The binder covered a patch of a bacterial acylphosphatase made of a helix face, two neighbouring loops and a pair of arginines on nearby strands. It was an antibody Fv, with VH and VL each numbered sequentially along the chain.

Target sequence: MSSPKSHTSLLLRISGRVQGVGFRYTMRTIANQTGITGWVRNLPDGAVEALIQGDDAALAAMKAWCREGPAFARVDQVQETLRTGEAAHESFAIRG

Starting design: VH: QVQLLESGAELARPGASVKLSCKASGYTFTSYAIQWVRQRPGQGLEWIGAIYPGDSDTRYSQKFKGKATLTADTSSSTASMQLSSLASEDSAVYYCARELGTLDYWGQGTSVTVSS VL: DIQMTQSPSSLSASLGGKVTITCKANQDTYGLVAWYQHKPGKGPRLLIYYANRLHSGISSRFSGSGSGRDYSFSISNLEPEDAATYYCLQTLKLPITFGGGTKLEIK

Predicted complex (target, then binder):
Amino acid sequence: MSSPKSHTSLLLRISGRVQGVGFRYTMRTIANQTGITGWVRNLPDGAVEALIQGDDAALAAMKAWCREGPAFARVDQVQETLRTGEAAHESFAIRG
Amino acid sequence: QVQLLESGAELARPGASVKLSCKASGYTFTSYAIQWVRQRPGQGLEWIGAIYPGDSDTRYSQKFKGKATLTADTSSSTASMQLSSLASEDSAVYYCARELGTLDYWGQGTSVTVSS
Amino acid sequence: DIQMTQSPSSLSASLGGKVTITCKANQDTYGLVAWYQHKPGKGPRLLIYYANRLHSGISSRFSGSGSGRDYSFSISNLEPEDAATYYCLQTLKLPITFGGGTKLEIK
């Protein structure tokens, strides 16, 4: 007998003026407040990439926030990809 | 070593304009927003607007649209705010601040006095 | 707009004591609340960010907590230099908005 531990995992690619505006730190704060796990990083091309895991309500709230971003971000696009087979993360980490 | 140095006190007549400056040092000016906040005598803090010097994107509180104009000069690492059509209610101390998730470094404030 | 209701508006406390100031938002701010100290003639000073993180160089006598809509800020072991006005700030949405402030006197 086993208890599944996997959650829905989404990979987000967020483009625009999204680096240097506190995006990663703000996302971690929201994730910790809503129970989302995963990670976020800056990409070399100026985008932000995040893997988010959680229940449907938490993921919907995070996705809705990502379309606006931190108070002074300009979010041009949020691309979302379902990730299958992703191991459960125990926290939300900033990876760079 | 992040520093924001604001320009000196201003005395103006009603209807005039003034331009306040905020010179940044100790960080990459074009990579962080500059926020503007005021405090009227005996009042709390209120947000005016912000500029992102890297692309000159600006945001304004609805109350200050048409009153304040924000600019940035990347060659001198200086953000500026012009206040137009001054009235007595514009008498206040005006602050600039750098944003990183919150307003982490502030200038010392510029006093503006509007008197007839 | 997000409204931050800060209380009390003023208080007086004794040296060595502890005070607590609260801010309540009219919608969830997800811990995106900071606390500032403001003294006349100076720019505000950041004390606490992201609800509970101590800013670099700030005494651990200052603390913050809260989630959702309800946030608290405390100063323990009060010292004379703690006399100031304190503000909360939410940074979730523009316009960023401050609480009304709390004037602390040390008596």

At the start, VL lay against the helix carrying target Y25, T26, T29 and I30, and reached target A71 in a loop. VH gathered around target F72 in the same loop and offered aspartates to target R17 and R74.

All structures and changes in binding described here came from computation, with no measurement to confirm them. Each candidate was compared with its parent, the best design up to that point.

## Candidate 1

VH E99L ranked worse than the parent. In CDR-H3, the glutamate had only grazed target F72, whereas leucine packed against the ring. That would ordinarily be a favorable hydrophobic pairing, so the contacts did not explain the loss.

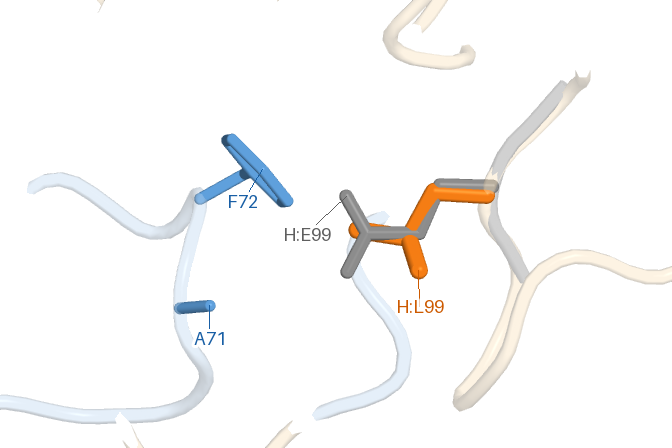
VH E99L beside target A71 and F72, with the old side chain gray, the new one orange and target residues blue. The close-ups each come from a single predicted structure, whose polar contacts are dashed; the text counts only contacts that most of the models share.

## Candidate 2

With VL L94F, predicted binding was far weaker. The CDR-L3 leucine had rested on target A71, and with phenylalanine the complex could not be modelled reliably. A rigid ring may have been too bulky to lie against this loop.

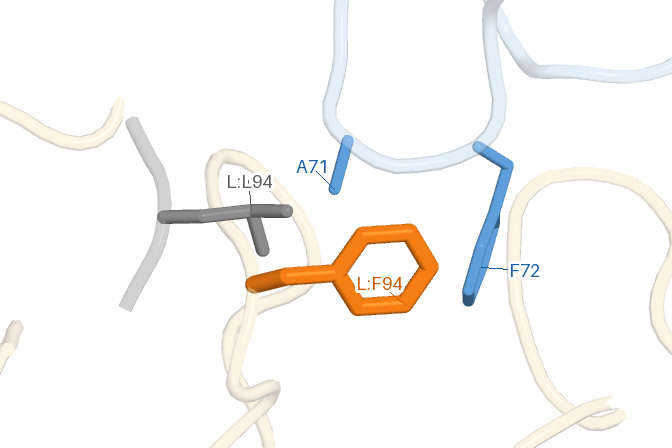
VL L94F near target A71 and F72.

## Candidate 3

VH R59I + VL Y30Q was predicted to destabilize the complex. Although close to the like charge of target R17, VH R59 had packed on target F72 and hydrogen-bonded to the backbone of target A73, a bond isoleucine's side chain cannot make. VL Y30 had covered target I30 and T34. The new arrangement was uncertain, and either edit could have been responsible.

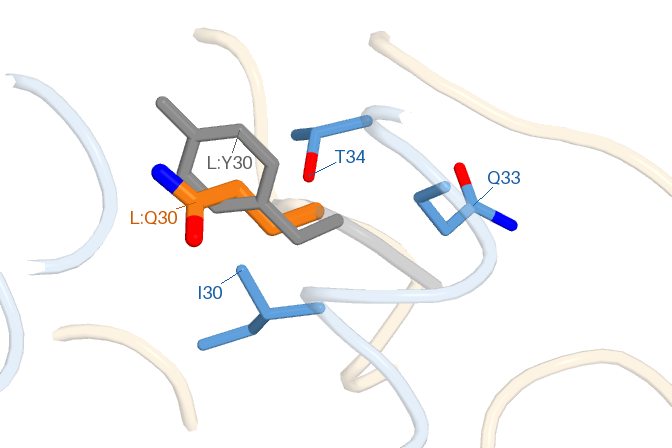
VL Y30Q, superimposed on the parent's pose, near target I30, Q33 and T34.

## Candidate 4

VH Y52L + VL Y30S ranked far worse, and no dependable binding mode emerged. VH Y52 in CDR-H2 had lain against target R17 and F72, and VL Y30 in CDR-L1 against target I30 and T34. Removing both rings probably cost packing surface at opposite ends of the site.

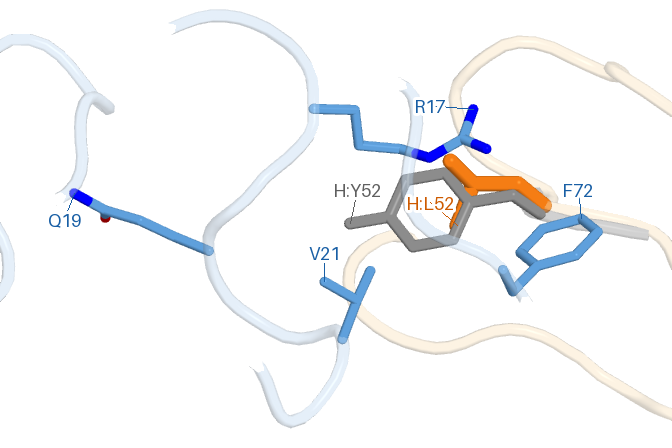
VH Y52L, overlaid on the parent's pose, with target R17, Q19, V21 and F72.

## Candidate 5

Predicted affinity was much lower for VL Y30N + VL G31K, whose placement was unresolved. Asparagine offered less nonpolar surface for target I30, while lysine put a long, charged side chain where glycine had skimmed target T29 and Q33. Lost packing and crowding were both plausible causes.

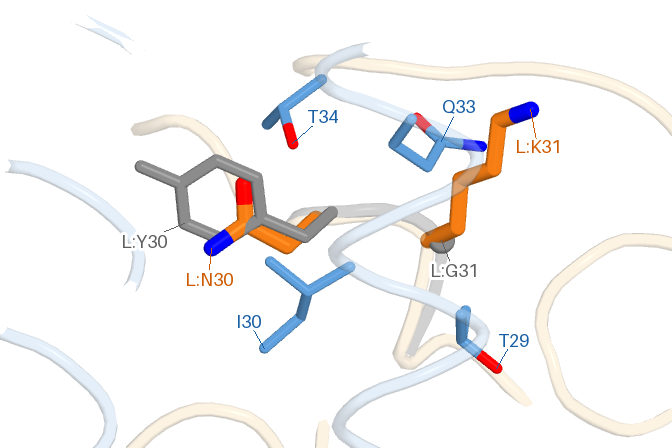
VL Y30N + VL G31K, superimposed on the parent's pose, beside target T29, I30, Q33 and T34.

## Candidate 6

VH A50N + VL Y50V was predicted to destabilize the complex severely. The VH alanine had sat against target F72, and the VL tyrosine against target Y25. No trustworthy structure resulted. A larger, polar group beside F72 may have fitted poorly, but its effect could not be separated from the valine's.

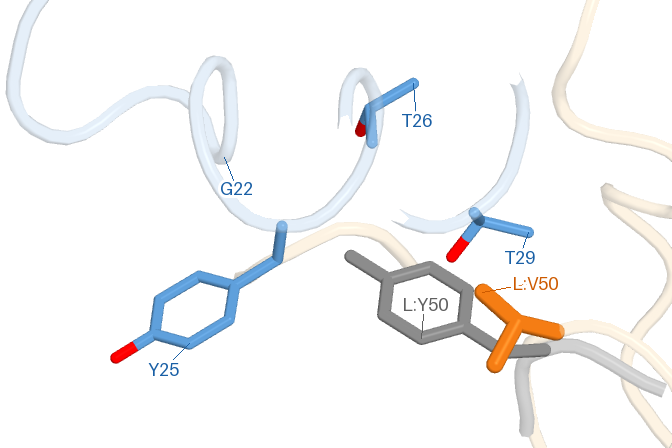
VL Y50V, overlaid on the parent's pose, near target G22, Y25, T26 and T29.

## Candidate 7

For VH G101R + VL L32R, predicted binding was much weaker. The glycine had brushed target G22, and the leucine had nestled against target T26, T29 and I30. The model could not settle on a placement, perhaps because these close, uncharged surfaces offered arginine neither room nor a counter-charge.

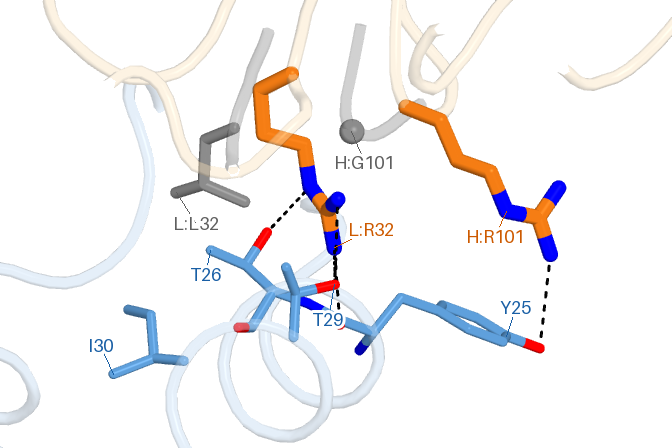
VL L32R + VH G101R with target Y25, T26, T29 and I30.

## Candidate 8

VH D55E + VL Y30N ranked far below the parent, without a credible docked structure. VH D55 had formed salt bridges with target R17 and R74, and glutamate kept the charge while lengthening its reach. Every replacement of VL Y30 had accompanied a loss, suggesting that its ring mattered, though it was never edited alone.

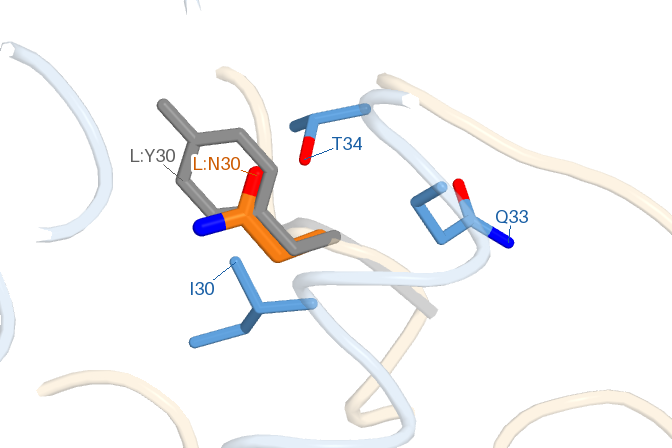
VL Y30N, superimposed on the parent's pose, beside target I30, Q33 and T34.

## Candidate 9

VH R59L alone made predicted affinity far lower and left the binding mode in doubt. Leucine removed the like charge near target R17, but could not donate a side-chain hydrogen bond to the target backbone at A73. Together with the isoleucine result, this suggested that a long, polar side chain suited the position.

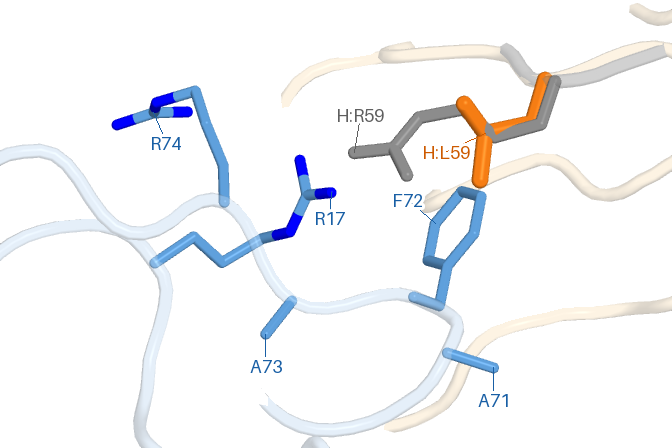
VH R59L, overlaid on the parent's pose, among target R17, A71, F72, A73 and R74.

## Candidate 10

VH Y52E + VH G101T ranked worse. The binder adopted a different pose, in which the glutamate packed on target F72 but lacked the tyrosine's contact with target R17. The threonine met target I30 and hydrogen-bonded to target Q33. These new contacts apparently did not compensate for leaving the original arrangement.

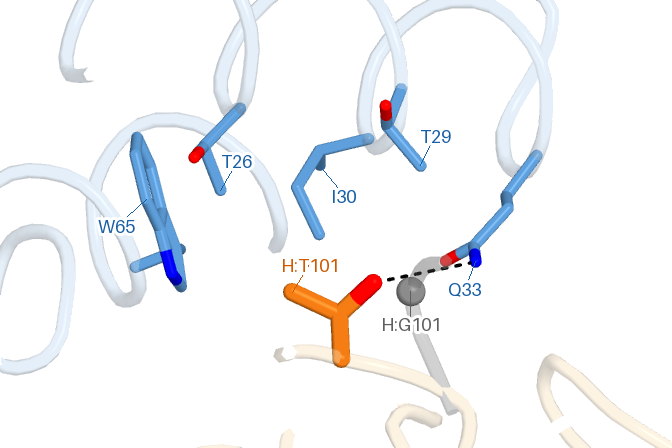
VH G101T with target T26, T29, I30, Q33 and W65, the parent superimposed on the candidate's pose.

## Candidate 11

Predicted binding was essentially unchanged by VH D55V + VL L94I, so the parent stayed. In an altered pose, valine gave up the salt bridges to target R17 and R74 and merely grazed target G20. Isoleucine still packed on target A71. The aspartate's bridges thus seemed dispensable, at least in this combination.

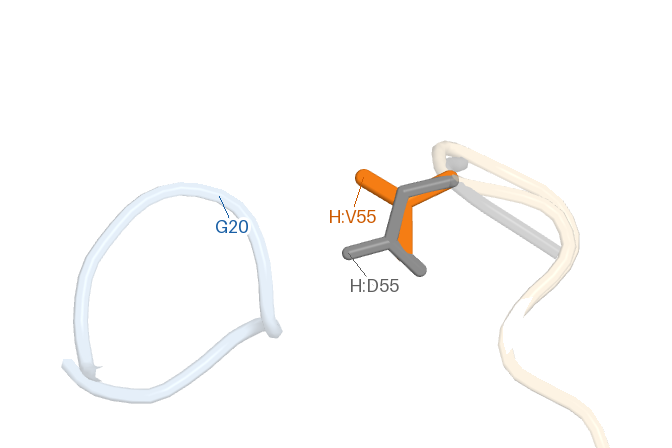
VH D55V near target G20, the parent overlaid on the candidate's pose.

## Candidate 12

VH S31G + VL L92D ranked about level with the parent and was not kept. VH lost a faint touch on target G20. VL position 92 traded glancing contacts with target W65, G69 and A71 for a backbone-to-backbone hydrogen bond with A71, and VL L94 gained packing on target F72. Gains and losses may have cancelled.

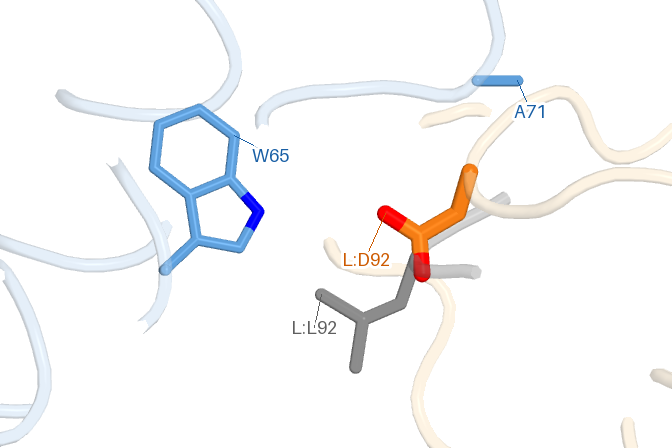
VL L92D beside target W65 and A71.

## Candidate 13

VH E99Y + VL L94Y was predicted to destabilize the complex greatly, and its geometry was unreliable. The edits placed rings where the parent had approached target F72 and A71. At VL position 94, both aromatics had now accompanied large losses while isoleucine had been tolerated, pointing to a limit on size.

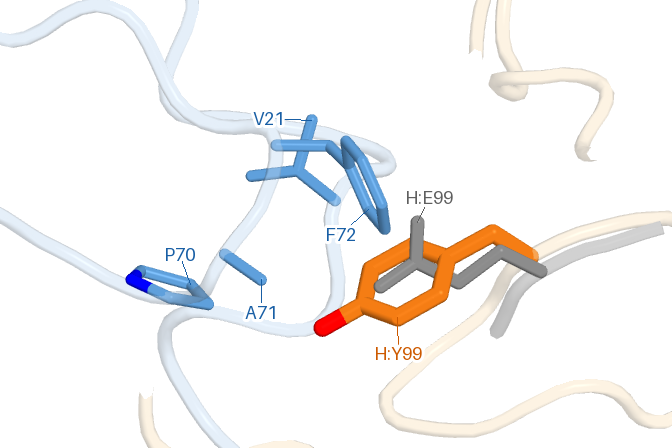
VH E99Y with target V21, P70, A71 and F72.

## Candidate 14

VL T29V ranked better and became the parent. Neither threonine nor valine made a lasting contact with the target, so any explanation was indirect. Swapping a hydroxyl for a methyl may have steadied CDR-L1, which presented VL Y30 and L32 to the helix.

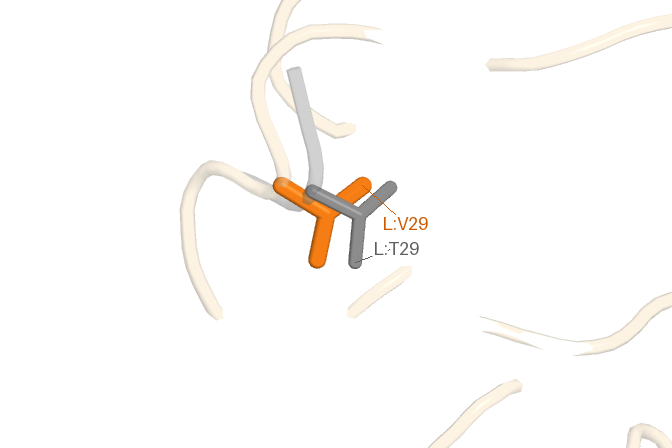
VL T29V, with no target residue close enough to be drawn.

## Candidate 15

VH R59K + VL Y50G left predicted affinity about the same and was not adopted. Lysine kept the packing on target F72, but lost both the repulsive approach to target R17 and a backbone hydrogen bond, made in this parent to target A71. Glycine gave up the tyrosine's packing on target Y25 and T29, and the VL G68 backbone lost its bond to target Q33. Relief of repulsion may have offset these losses.

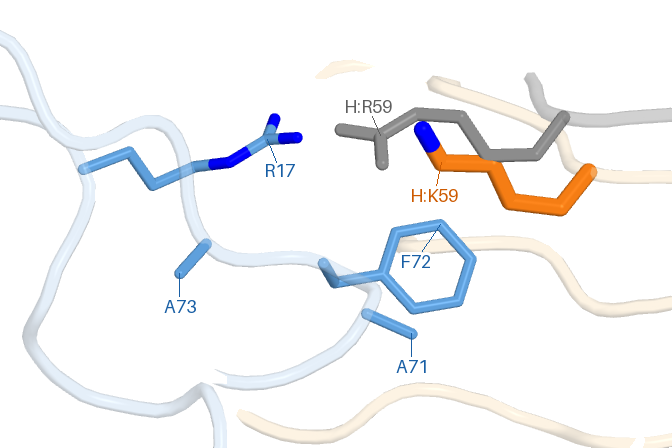
VH R59K among target R17, A71, F72 and A73.

## Candidate 16

Predicted binding was stronger with VH L100N + VL L92N, and both edits were carried forward. The pose shifted. VH position 100 went from packing on target V21 to brushing target G20, while VL position 92 exchanged a slight touch on target W65 for a backbone-to-backbone hydrogen bond with target A71.

Elsewhere, VH G101 bonded backbone to backbone with target G20, VL D28 hydrogen-bonded to target Q33, and VL Y30 reached target T26. VH A33 and A50 left target F72, and VH D57 stopped packing on target R17. Since VL L92D had made the same A71 bond without a net gain, the wider reseating probably contributed.

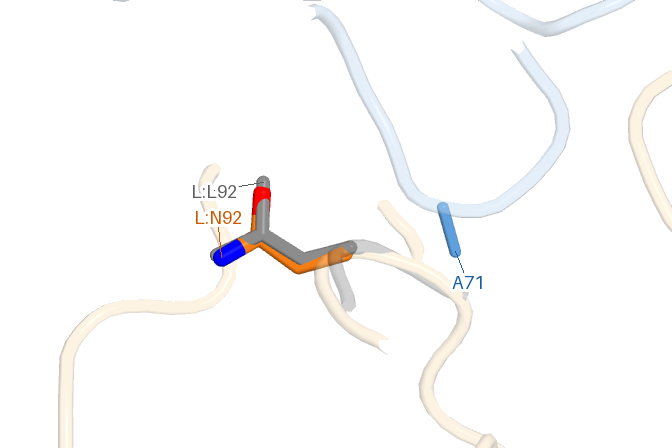
VL L92N beside target A71, the parent superimposed on the candidate's pose.

## Candidate 17

VH L103I + VL I96V was predicted to stabilize the complex, and this candidate became the parent. In CDR-H3, isoleucine packed on target F72, which leucine had hardly reached. In CDR-L3, the smaller valine maintained contact with the same ring. Together, these conservative edits may have shaped a closer-fitting pocket.

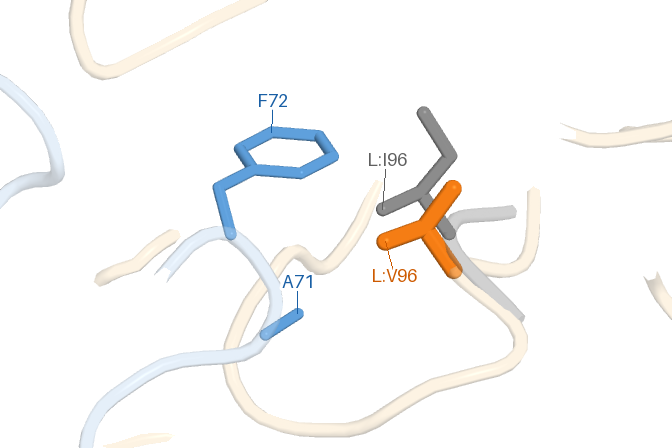
VL I96V near target A71 and F72.

## Candidate 18

VH A33G + VL N52D gave higher predicted affinity and was kept. Neither position, in CDR-H1 and CDR-L2 respectively, contacted the target consistently before or after. Loop adjustment or longer-range attraction to target R28 was conceivable, but the contacts offered no explanation.

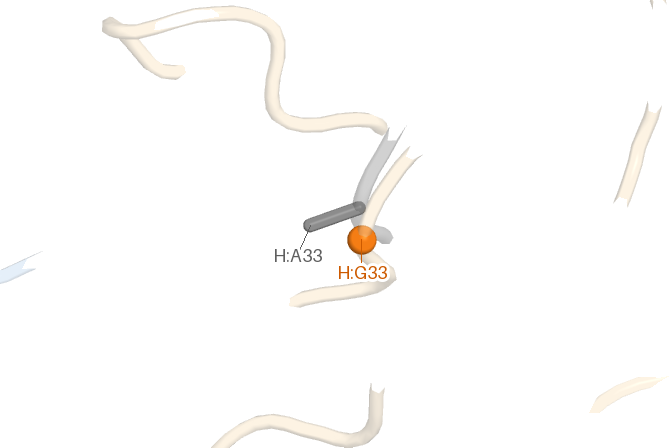
VH A33G, with no target residue near enough to be shown.

## The final design and the target's preferences

Candidate 18 was the best overall, ranking far better than the start, with a confidently predicted interface. It carried VH A33G + L100N + L103I and VL T29V + N52D + L92N + I96V.

Final design: VH: QVQLLESGAELARPGASVKLSCKASGYTFTSYGIQWVRQRPGQGLEWIGAIYPGDSDTRYSQKFKGKATLTADTSSSTASMQLSSLASEDSAVYYCARENGTIDYWGQGTSVTVSS VL: DIQMTQSPSSLSASLGGKVTITCKANQDVYGLVAWYQHKPGKGPRLLIYYADRLHSGISSRFSGSGSGRDYSFSISNLEPEDAATYYCLQTNKLPVTFGGGTKLEIK

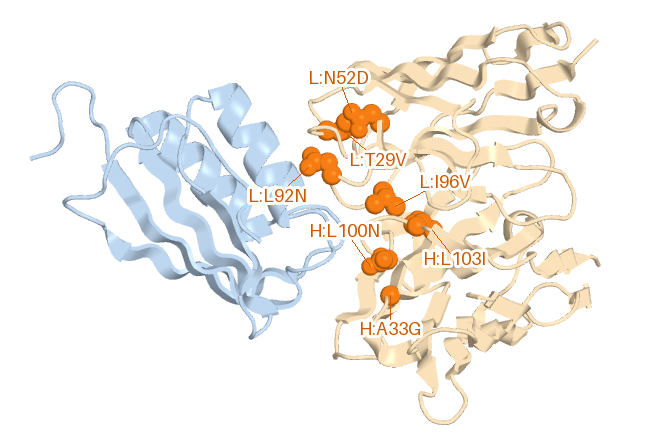
The whole final complex, with the target pale blue, the binder pale orange and side chains that differ from the start as orange spheres.

The predictions favored a snug enclosure for target F72, supplied by VH Q35, E99 and I103 and VL T91 and V96. Beside it, target A71 suited an aliphatic residue at VL 94 and backbone hydrogen bonds from VL T91 and N92. Target G20 paired with the backbone of VH G101.

On the helix, the favored design kept an aromatic at VL 30, leucine at VL 32 and glycine at VL 31, with VL D28 bonding to target Q33. VL Y50 packed on target Y25 but seemed less essential. Target R17 met VH Y52, D55 and D57, with D55 also bridging to target R74, although that aspartate had proved replaceable in one pairing.

The predictions argued against aromatics at VL 94, leucine at VH 99, and an aliphatic residue in place of arginine or lysine at VH 59. With less certainty, because the edits came in pairs, they also disfavored removing the rings of VL Y30 and VH Y52, or introducing long, positive side chains at VL 31, VL 32 and VH 101.